# A minibinder against the DUF4116 domain-containing protein of Uabimicrobium amorphum

An arginine, flanked by a glutamate one helical turn away on each side, marks this site on the DUF4116 domain-containing protein from Uabimicrobium amorphum. Every structure and outcome described here was predicted computationally, and none was measured.

Target sequence: MSCMIVIACSPSQINLNEARSTDATAQDMEGYAQSDDPLLRESTAGNPNTPVSILEKLAKDQDEAVRRAVAENPNTTAAILQQLASDESWIVRDVVAFHENTDENTLRKLAEDSQYEVRLTVADNSKTPTDTLEKLSQDGNEEVQSLATKNLQMRK

Starting minibinder, 67 residues: MTEEEILERYEGPDRHAFALLLRYGEPSFGARQAIDDAAASGDPEAREAAEILERAYQEAEERKRSR

Here is the predicted structure of the unmutated complex.
């Protein structure tokens, strides 16, 4: 059990460690995902063993940190990432743009995102379609334009 | 050790999470995991980076709780 508090773990810290554990069962995780404690739901969303059905639920969570942890989870599906690409939080959309499971249509959408940081992440993603990268090479933001131009040339 | 030097040590999801933490004060589950891994490393430079990242993480968490 990993504890960041030098003296002793609180009961909440013990539950967080259990939600992060690779030993937690799918049944345990259903309980954690329904907890009133958003930190417990977030830890469950980040656990690599969390079943996709639970990730689907947590992708609709009211807490942004929970939805972001779903977007960070390596097992999150392209369908869940497509849903999160419309999230109100640009941080969540940025994590979607980074994720290796994000499909090309979702990347095309995120290439038109209002937040330049999201577009920058799309320009850096190796799965971004070449025509999308060409559009980004003419982006109004100089960092996006420069990265897209560099990556476009590396493909040729 | 600078923030840029820390970011240069990492790639993929860890670098991305650390960049969001360091540049935007955004703590995340991924950053927490990666900091823990770095702190447990036998590499002294990884442990040094973990100390800096830990401080940034705690500051970001405190800001989040203050709302």
């Amino acid at each position: 059990m990993s504890c960041m508090i030098v003296i002793a773990c609180s009961p909440s810290q013990i539950n967080l460690n259990e939600a992060r554990s690779t030993d937690a069962t799918a049944q345990d995780m259903e309980g954690y995902a329904q907890s009133d404690d958003p930190l417990l739901r977030e830890s469950t969303a980040g656990n690599p063993n969390t079943p996709v059905s639970i990730l689907e639920k947590l992708a609709k969570d009211q807490d942004e940190a929970v939805r972001r942890a779903v977007a960070e989870n390596p097992n999150t599906t392209a369908a869940i990432l497509q849903q999160l690409a419309s999230d109100e939080s640009w941080i969540v959309r940025d994590v979607v743009a980074f994720h290796e499971n994000t499909d090309e249509n979702t990347l095309r959408k995120l290439a038109e995102d209002s937040q330049y940081e999201v577009r920058l992440t799309v320009a850096d993603n190796s799965k971004t379609p070449t025509d999308t990268l060409e559009k980004l090479s003419q982006d109004g933001n100089e960092e996006v334009q420069s990265l897209a131009t560099k990556n476009l040339q590396m493909r040729k | 050790m600078t923030e840029e030097e820390i970011l240069e040590r990492y790639e993929g999801p860890d670098r991305h999470a650390f960049a969001l933490l360091l540049r935007y004060g955004e703590p995340s589950f991924g950053a927490r995991q990666a900091i823990d891994d770095a702190a447990a490393s036998g590499d002294p430079e990884a442990r040094e980076a973990a100390e800096i990242l830990e401080r940034a993480y705690q500051e970001a968490e405190e800001r989040k709780r203050s709302r």

That arginine, the target's R68, met a binder loop spanning E26 to S28. The binder's helix 2 lay against the target's W90, I91, D94 and F98, while helix 3 reached the target's R20 and E72. Each step swapped binder residues in the reference, the best design up to that point.

## The loop, helix 3 and helix 4

In step 1, E26->F + D36->V ranked far worse than the start, which remained the reference. The binder's E26 had formed a salt bridge with the target's R68, as D36 had with the target's R20. Neither hydrophobic replacement could pair with an arginine's charge, which may explain why no reliable pose emerged.

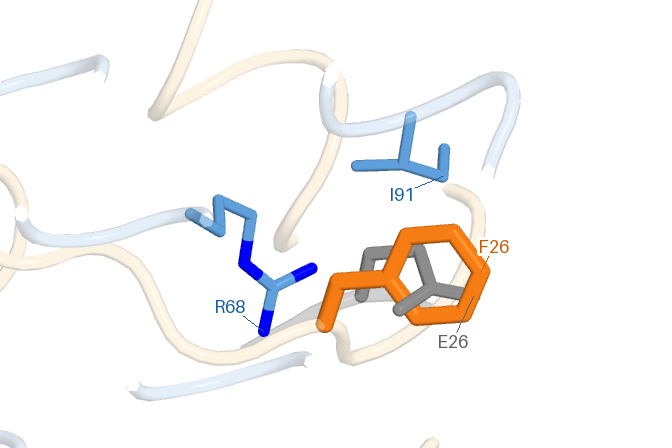
E26->F overlaid on the earlier pose near target R68 and I91, with the old side chain gray, the new one orange and target residues blue. Only one of the repeated predictions is pictured each time, with dashes for its possible hydrogen bonds; a bond that most other predictions lack is treated as absent in the text.

Step 2, F29->Y + Q58->Y, ranked better and became the reference. The binder's Y29 kept the phenylalanine's packing against the target's R20, S43 and G46, and added packing and a backbone hydrogen bond with E42. A ring with a polar tip plausibly suits this polar patch. Position 58 made no lasting target contact, though its contribution cannot be excluded.

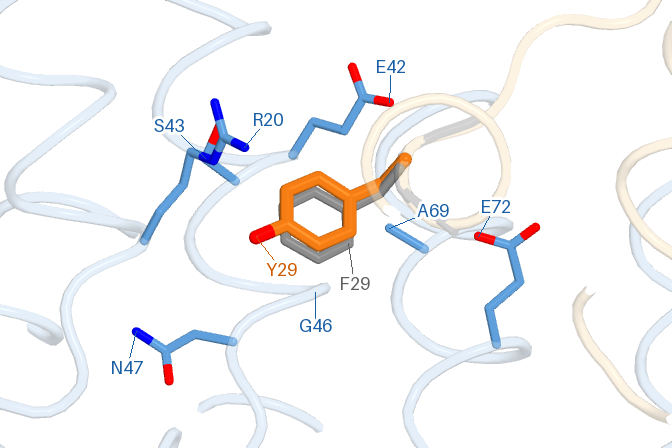
F29->Y among target R20, E42, S43 and G46.

Y58->Q + K64->A, in step 3, was predicted to diminish binding sharply and was dropped. The binder's Y58 had lain outside the interface, and its K64 had only grazed the target's E64. Those contacts do not explain why the pose became uncertain, although helix 4 might help support the fold.

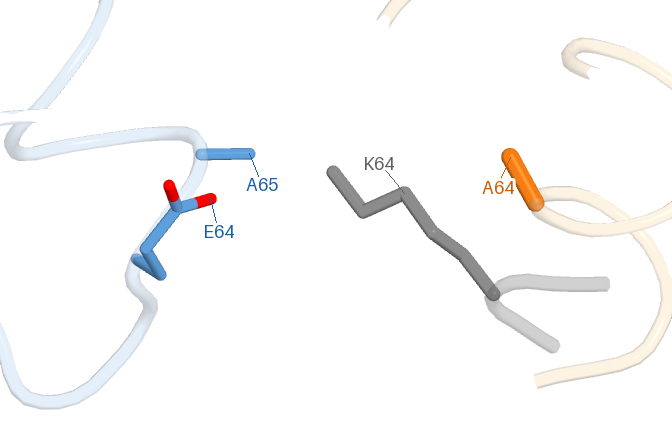
K64->A near target E64 and A65.

## The helix faces on either side of the loop

Step 4 brought L20->N + Y29->W, which ranked far worse. The binder's L20 had packed against the target's I91, a hydrophobic partner ill suited to asparagine. Tryptophan may also have been too bulky for the patch around the target's G46. With no dependable pose, both explanations remained conjecture.

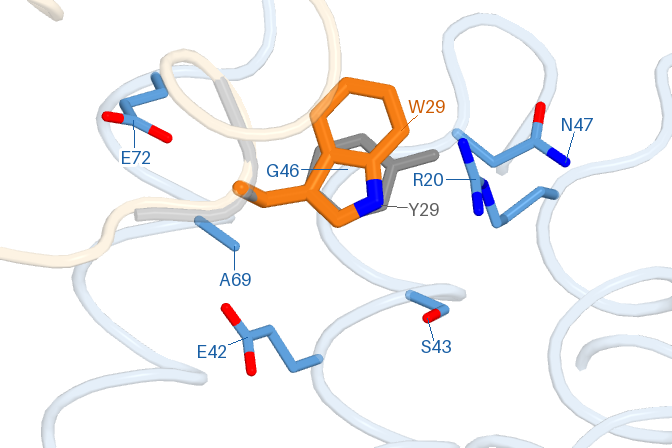
Y29->W overlaid on the earlier pose near target R20, E42, S43 and G46.

For Y24->W + Y29->H in step 5, the prediction was strongly deleterious. The binder's Y24 had rested against the target's W90 and E117, hydrogen bonding to the latter, while Y29 reached the target's E42. Both replacements changed ring size and removed a hydroxyl, possibly spoiling the fit, and the binder could not be placed reliably.

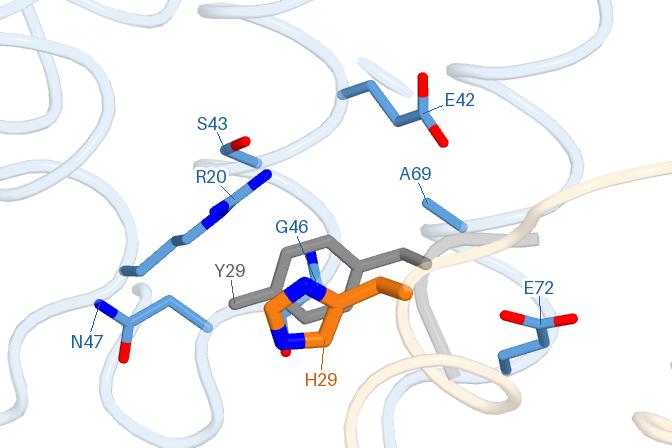
Y29->H beside target R20, E42, S43 and G46.

Step 6, S28->E + R65->L, also ranked far worse. The binder's S28 had packed against the target's R68 and hydrogen bonded to E72, whereas binder R65 had no regular partner. A longer, acidic side chain could crowd the loop and repel E72, but no trustworthy pose was available to check this.

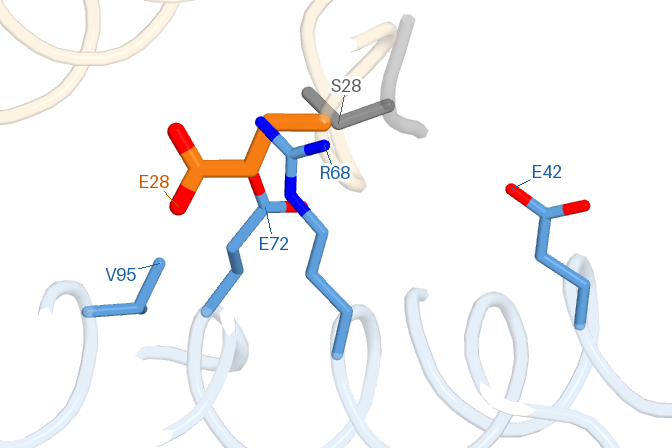
S28->E overlaid on the earlier pose near target R68 and E72.

In step 7, Y24->H + E26->Y was predicted to diminish binding greatly, leaving the step 2 design as the reference. The binder's E26 had held the target's R68 through a salt bridge and a backbone hydrogen bond, despite lying near the target's acidic E64. Losing that charge, or shrinking the ring against the target's W90, could account for the unresolved pose.

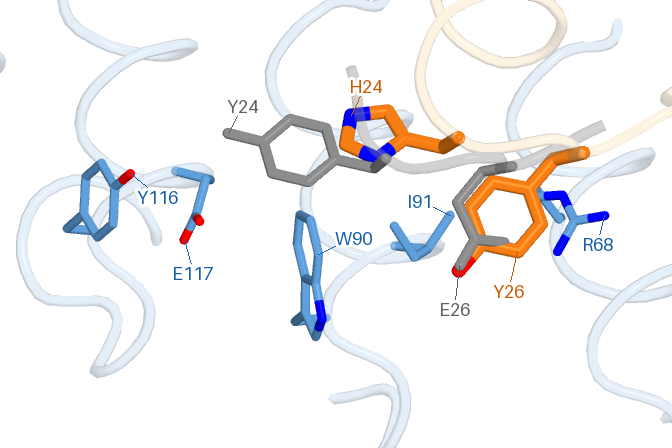
Y24->H + E26->Y near target R68, W90, I91 and E117.

## Around the target's E72 and R68

E3->D + G30->L ranked better in step 8 and was carried forward. The binder's L30 retained glycine's backbone hydrogen bond to the target's E72 and added packing against it. Binder S28 gained a hydrogen bond to the target's R68, while H16 lost packing against the target's D94 and V95. With position 3 outside the interface, leucine seemed the likelier contributor, though it was not tested alone.

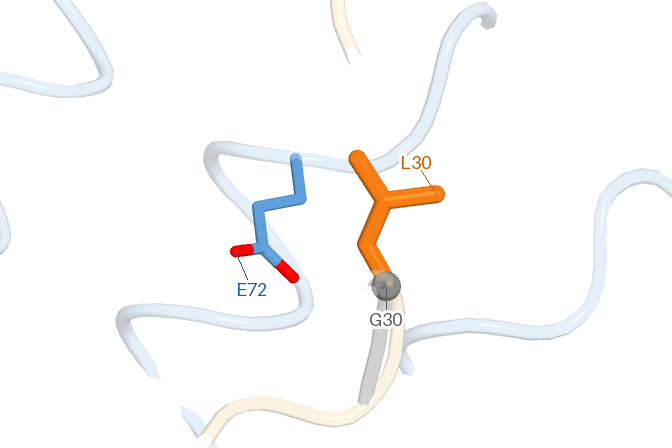
G30->L beside target E72.

Step 9, L20->V + E26->S, was predicted to be highly deleterious. The binder's L20 and E26 had both packed against the target's I91, and E26 kept a backbone hydrogen bond to R68, though no longer a salt bridge. Shortening both side chains may have left I91 uncovered, but the resulting pose was too uncertain to tell.

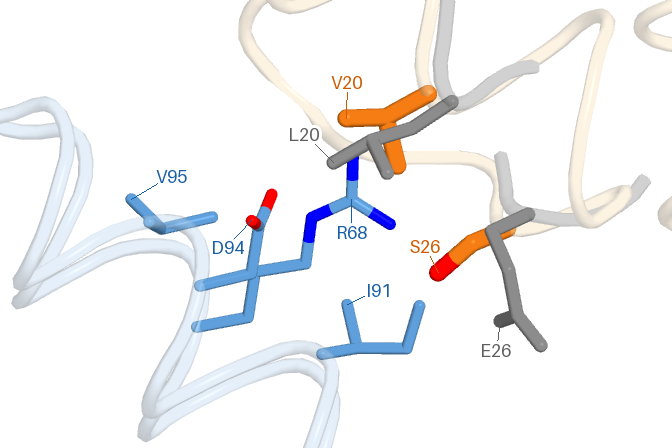
L20->V + E26->S overlaid on the earlier pose near target R68, I91, D94 and V95.

The combination E26->Y + Y29->H ranked far worse in step 10 and yielded no credible pose. It disturbed the binder's contacts with the target's R68 and I91 together with those around E42. Each swap had appeared in an earlier poorly ranked pair, so their effects remained entangled.

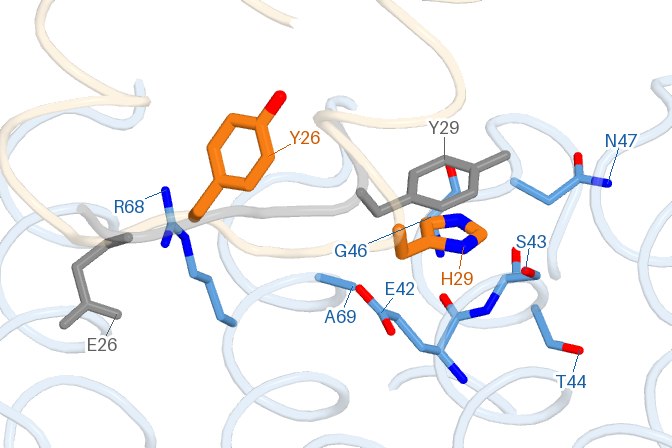
E26->Y + Y29->H overlaid on the earlier pose near target E42, S43, G46 and R68.

## Behind the interface and beside the target's W90

Step 11, A19->M + A38->L, was predicted to boost binding and supplied the new reference. Neither binder position made a lasting target contact before or after, and binder Y24 even lost its hydrogen bond to the target's E117. The contacts offer no explanation, though larger hydrophobic side chains might have improved packing within the binder.

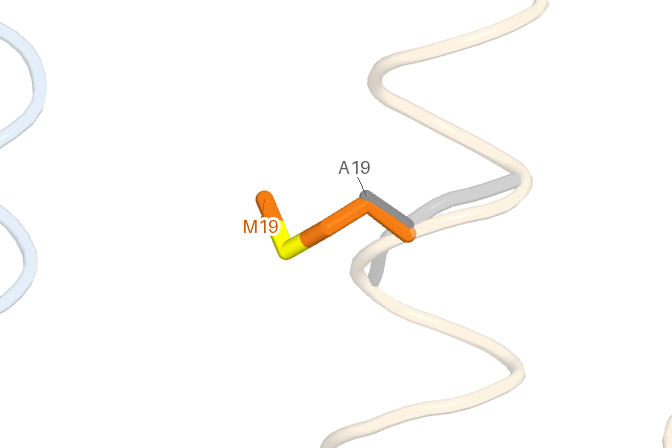
A19->M, with no target residue close enough to be drawn.

In step 12, Y24->K + K64->D ranked far worse. The binder's K24 still packed against the target's W90 and E117 and formed a salt bridge with E117, while binder E26 regained its bridge to the target's R68. However, binder S28 lost its hydrogen bond to R68, Y29 lost packing with the target's E42, and D64 had no steady partner. The new charge pairs apparently did not offset the other changes.

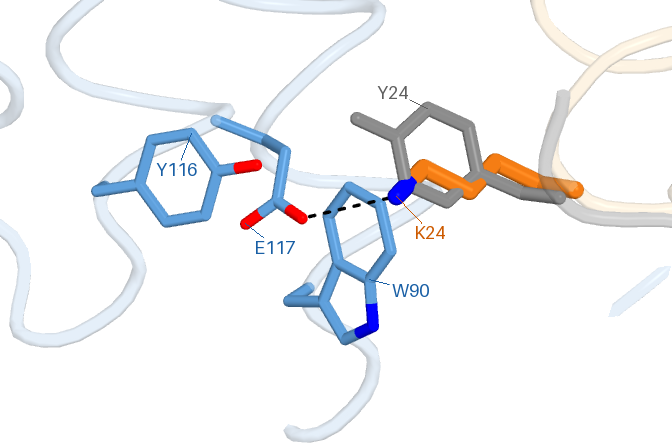
Y24->K beside target W90, Y116 and E117.

## The loop and the edges of the site

A strongly deleterious prediction followed E26->Y + S28->R in step 13. The binder's small S28 had hydrogen bonded to both R68 and E72 of the target, with E26 also holding R68. Two bulky replacements, one sharing R68's positive charge, may have overcrowded the loop. No convincing pose was found.

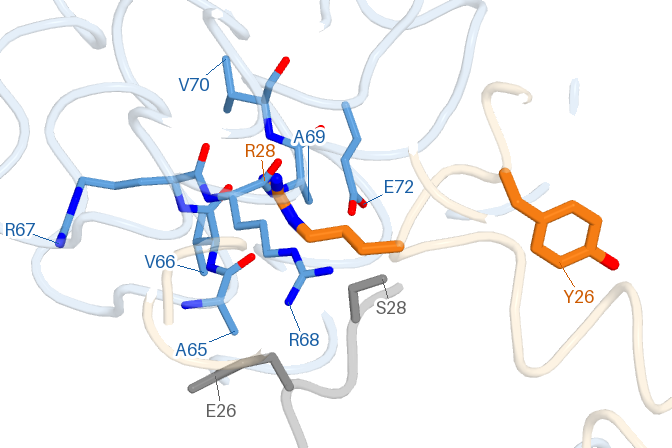
E26->Y + S28->R overlaid on the earlier pose near target R68, A69 and E72.

Step 14, E26->Q + L30->F, ranked worse. The binder's Q26 preserved the backbone hydrogen bond to the target's R68 and the packing against I91. Its F30 still leaned on the target's E72 but lost the backbone hydrogen bond there. Either that loss or the removal of a negative charge beside R68 could be responsible.

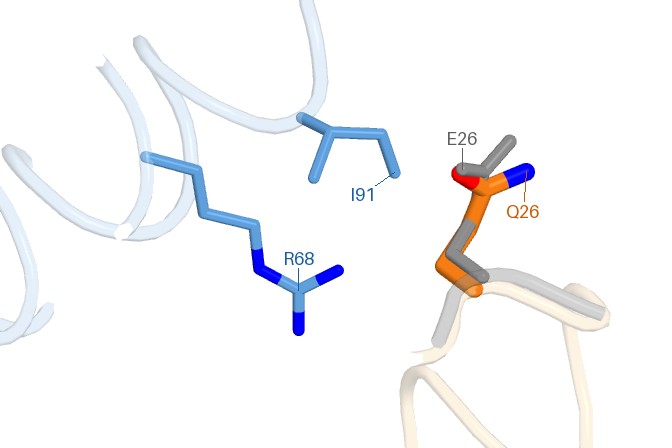
E26->Q beside target R68 and I91.

With P13->K + Q33->R, step 15 was predicted to diminish binding. The binder's P13 had packed against the target's F98, which lysine merely brushed. Position 33 stayed in marginal contact with the target's R20, now with a like charge. A compact nonpolar ring probably suited F98 better, although the swaps were not separated.

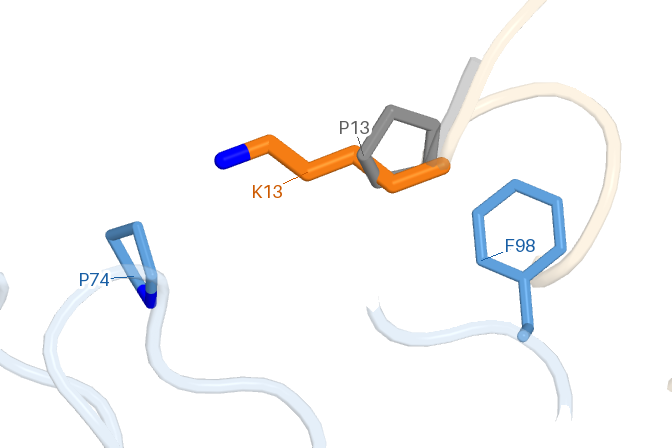
P13->K near target P74 and F98.

Y24->F + L30->F, in step 16, ranked far worse. The binder's F24 kept the packing against the target's W90 and E117, while F30 again lacked the backbone hydrogen bond to the target's E72. The drop exceeded that of step 14, hinting that tyrosine's hydroxyl mattered beside acidic E117 even without a steady hydrogen bond.

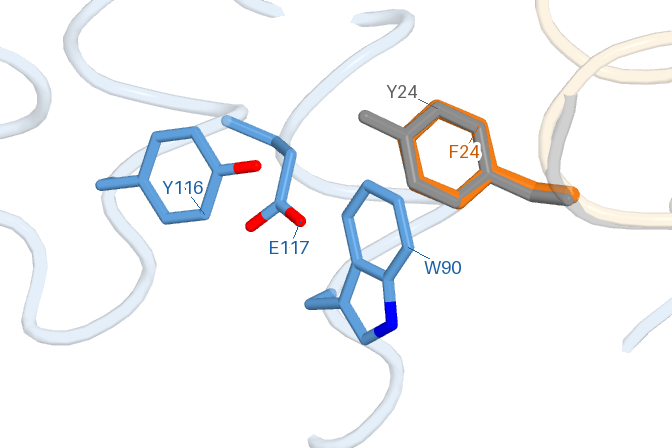
Y24->F beside target W90, Y116 and E117.

Step 17, A17->K + L20->I, was predicted to be very deleterious. The binder's K17 packed against the target's E72, which alanine had only skimmed, and I20 still met the target's I91, but the pose shifted. Binder Y24 picked up the target's I91, and Y29 its L16 and L39. Meanwhile, binder P13 left the target's F98 and S28 let go of R68. Added bulk or altered branching may have displaced helix 2.

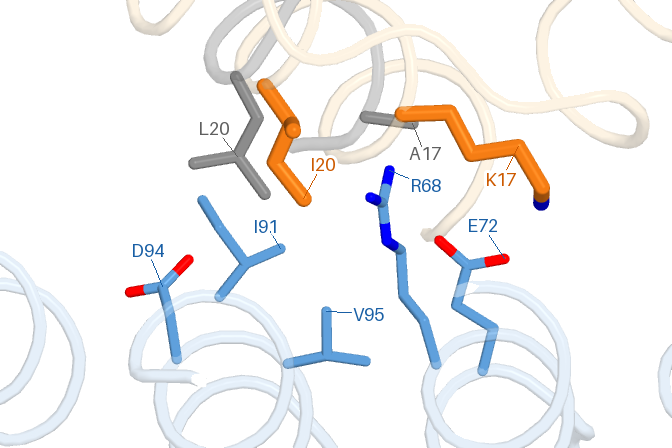
A17->K + L20->I near target R68, E72 and I91.

## What the target wants from a binder

The best design came from step 11. It carried E3->D + A19->M + F29->Y + G30->L + A38->L + Q58->Y and ranked far better than the start, with a confidently predicted interface.

Final sequence: MTDEEILERYEGPDRHAFMLLLRYGEPSYLARQAIDDLAASGDPEAREAAEILERAYYEAEERKRSR

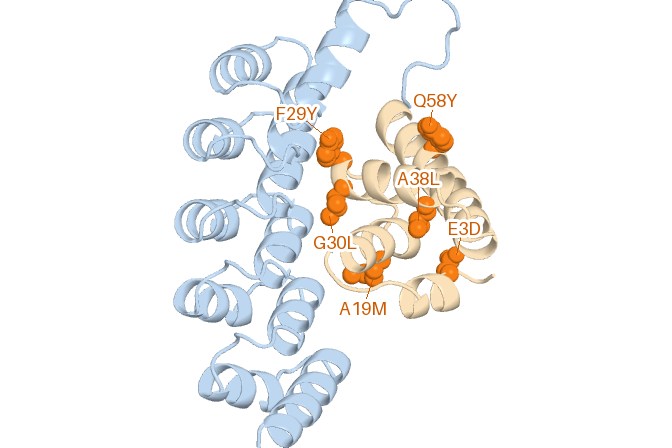
The final complex, with the target pale blue, the binder pale orange and side chains that differ from the start as orange spheres.

The predictions favor a binder loop fitted closely to the target's R68, with backbone hydrogen bonds from E26 and P27 and a small polar S28 linking R68 to E72. On binder helix 3, they favor tyrosine at 29 against the target's R20, E42, S43 and G46, and leucine at 30 against its E72. On helix 2, they favor P13 and H16 against the target's F98, with H16 also hydrogen bonding to its D94. Leucine at 20 covers the target's I91, and tyrosine at 24 meets its W90 and E117.

The predictions disfavor bulky residues at binder positions 26 and 28, phenylalanine at 30, and the replacements tried for L20, Y24 and Y29. Added salt bridges did not guarantee a better rank, and positions outside the interface appeared to matter too. Since all swaps came in pairs, these preferences for individual positions remain inferences.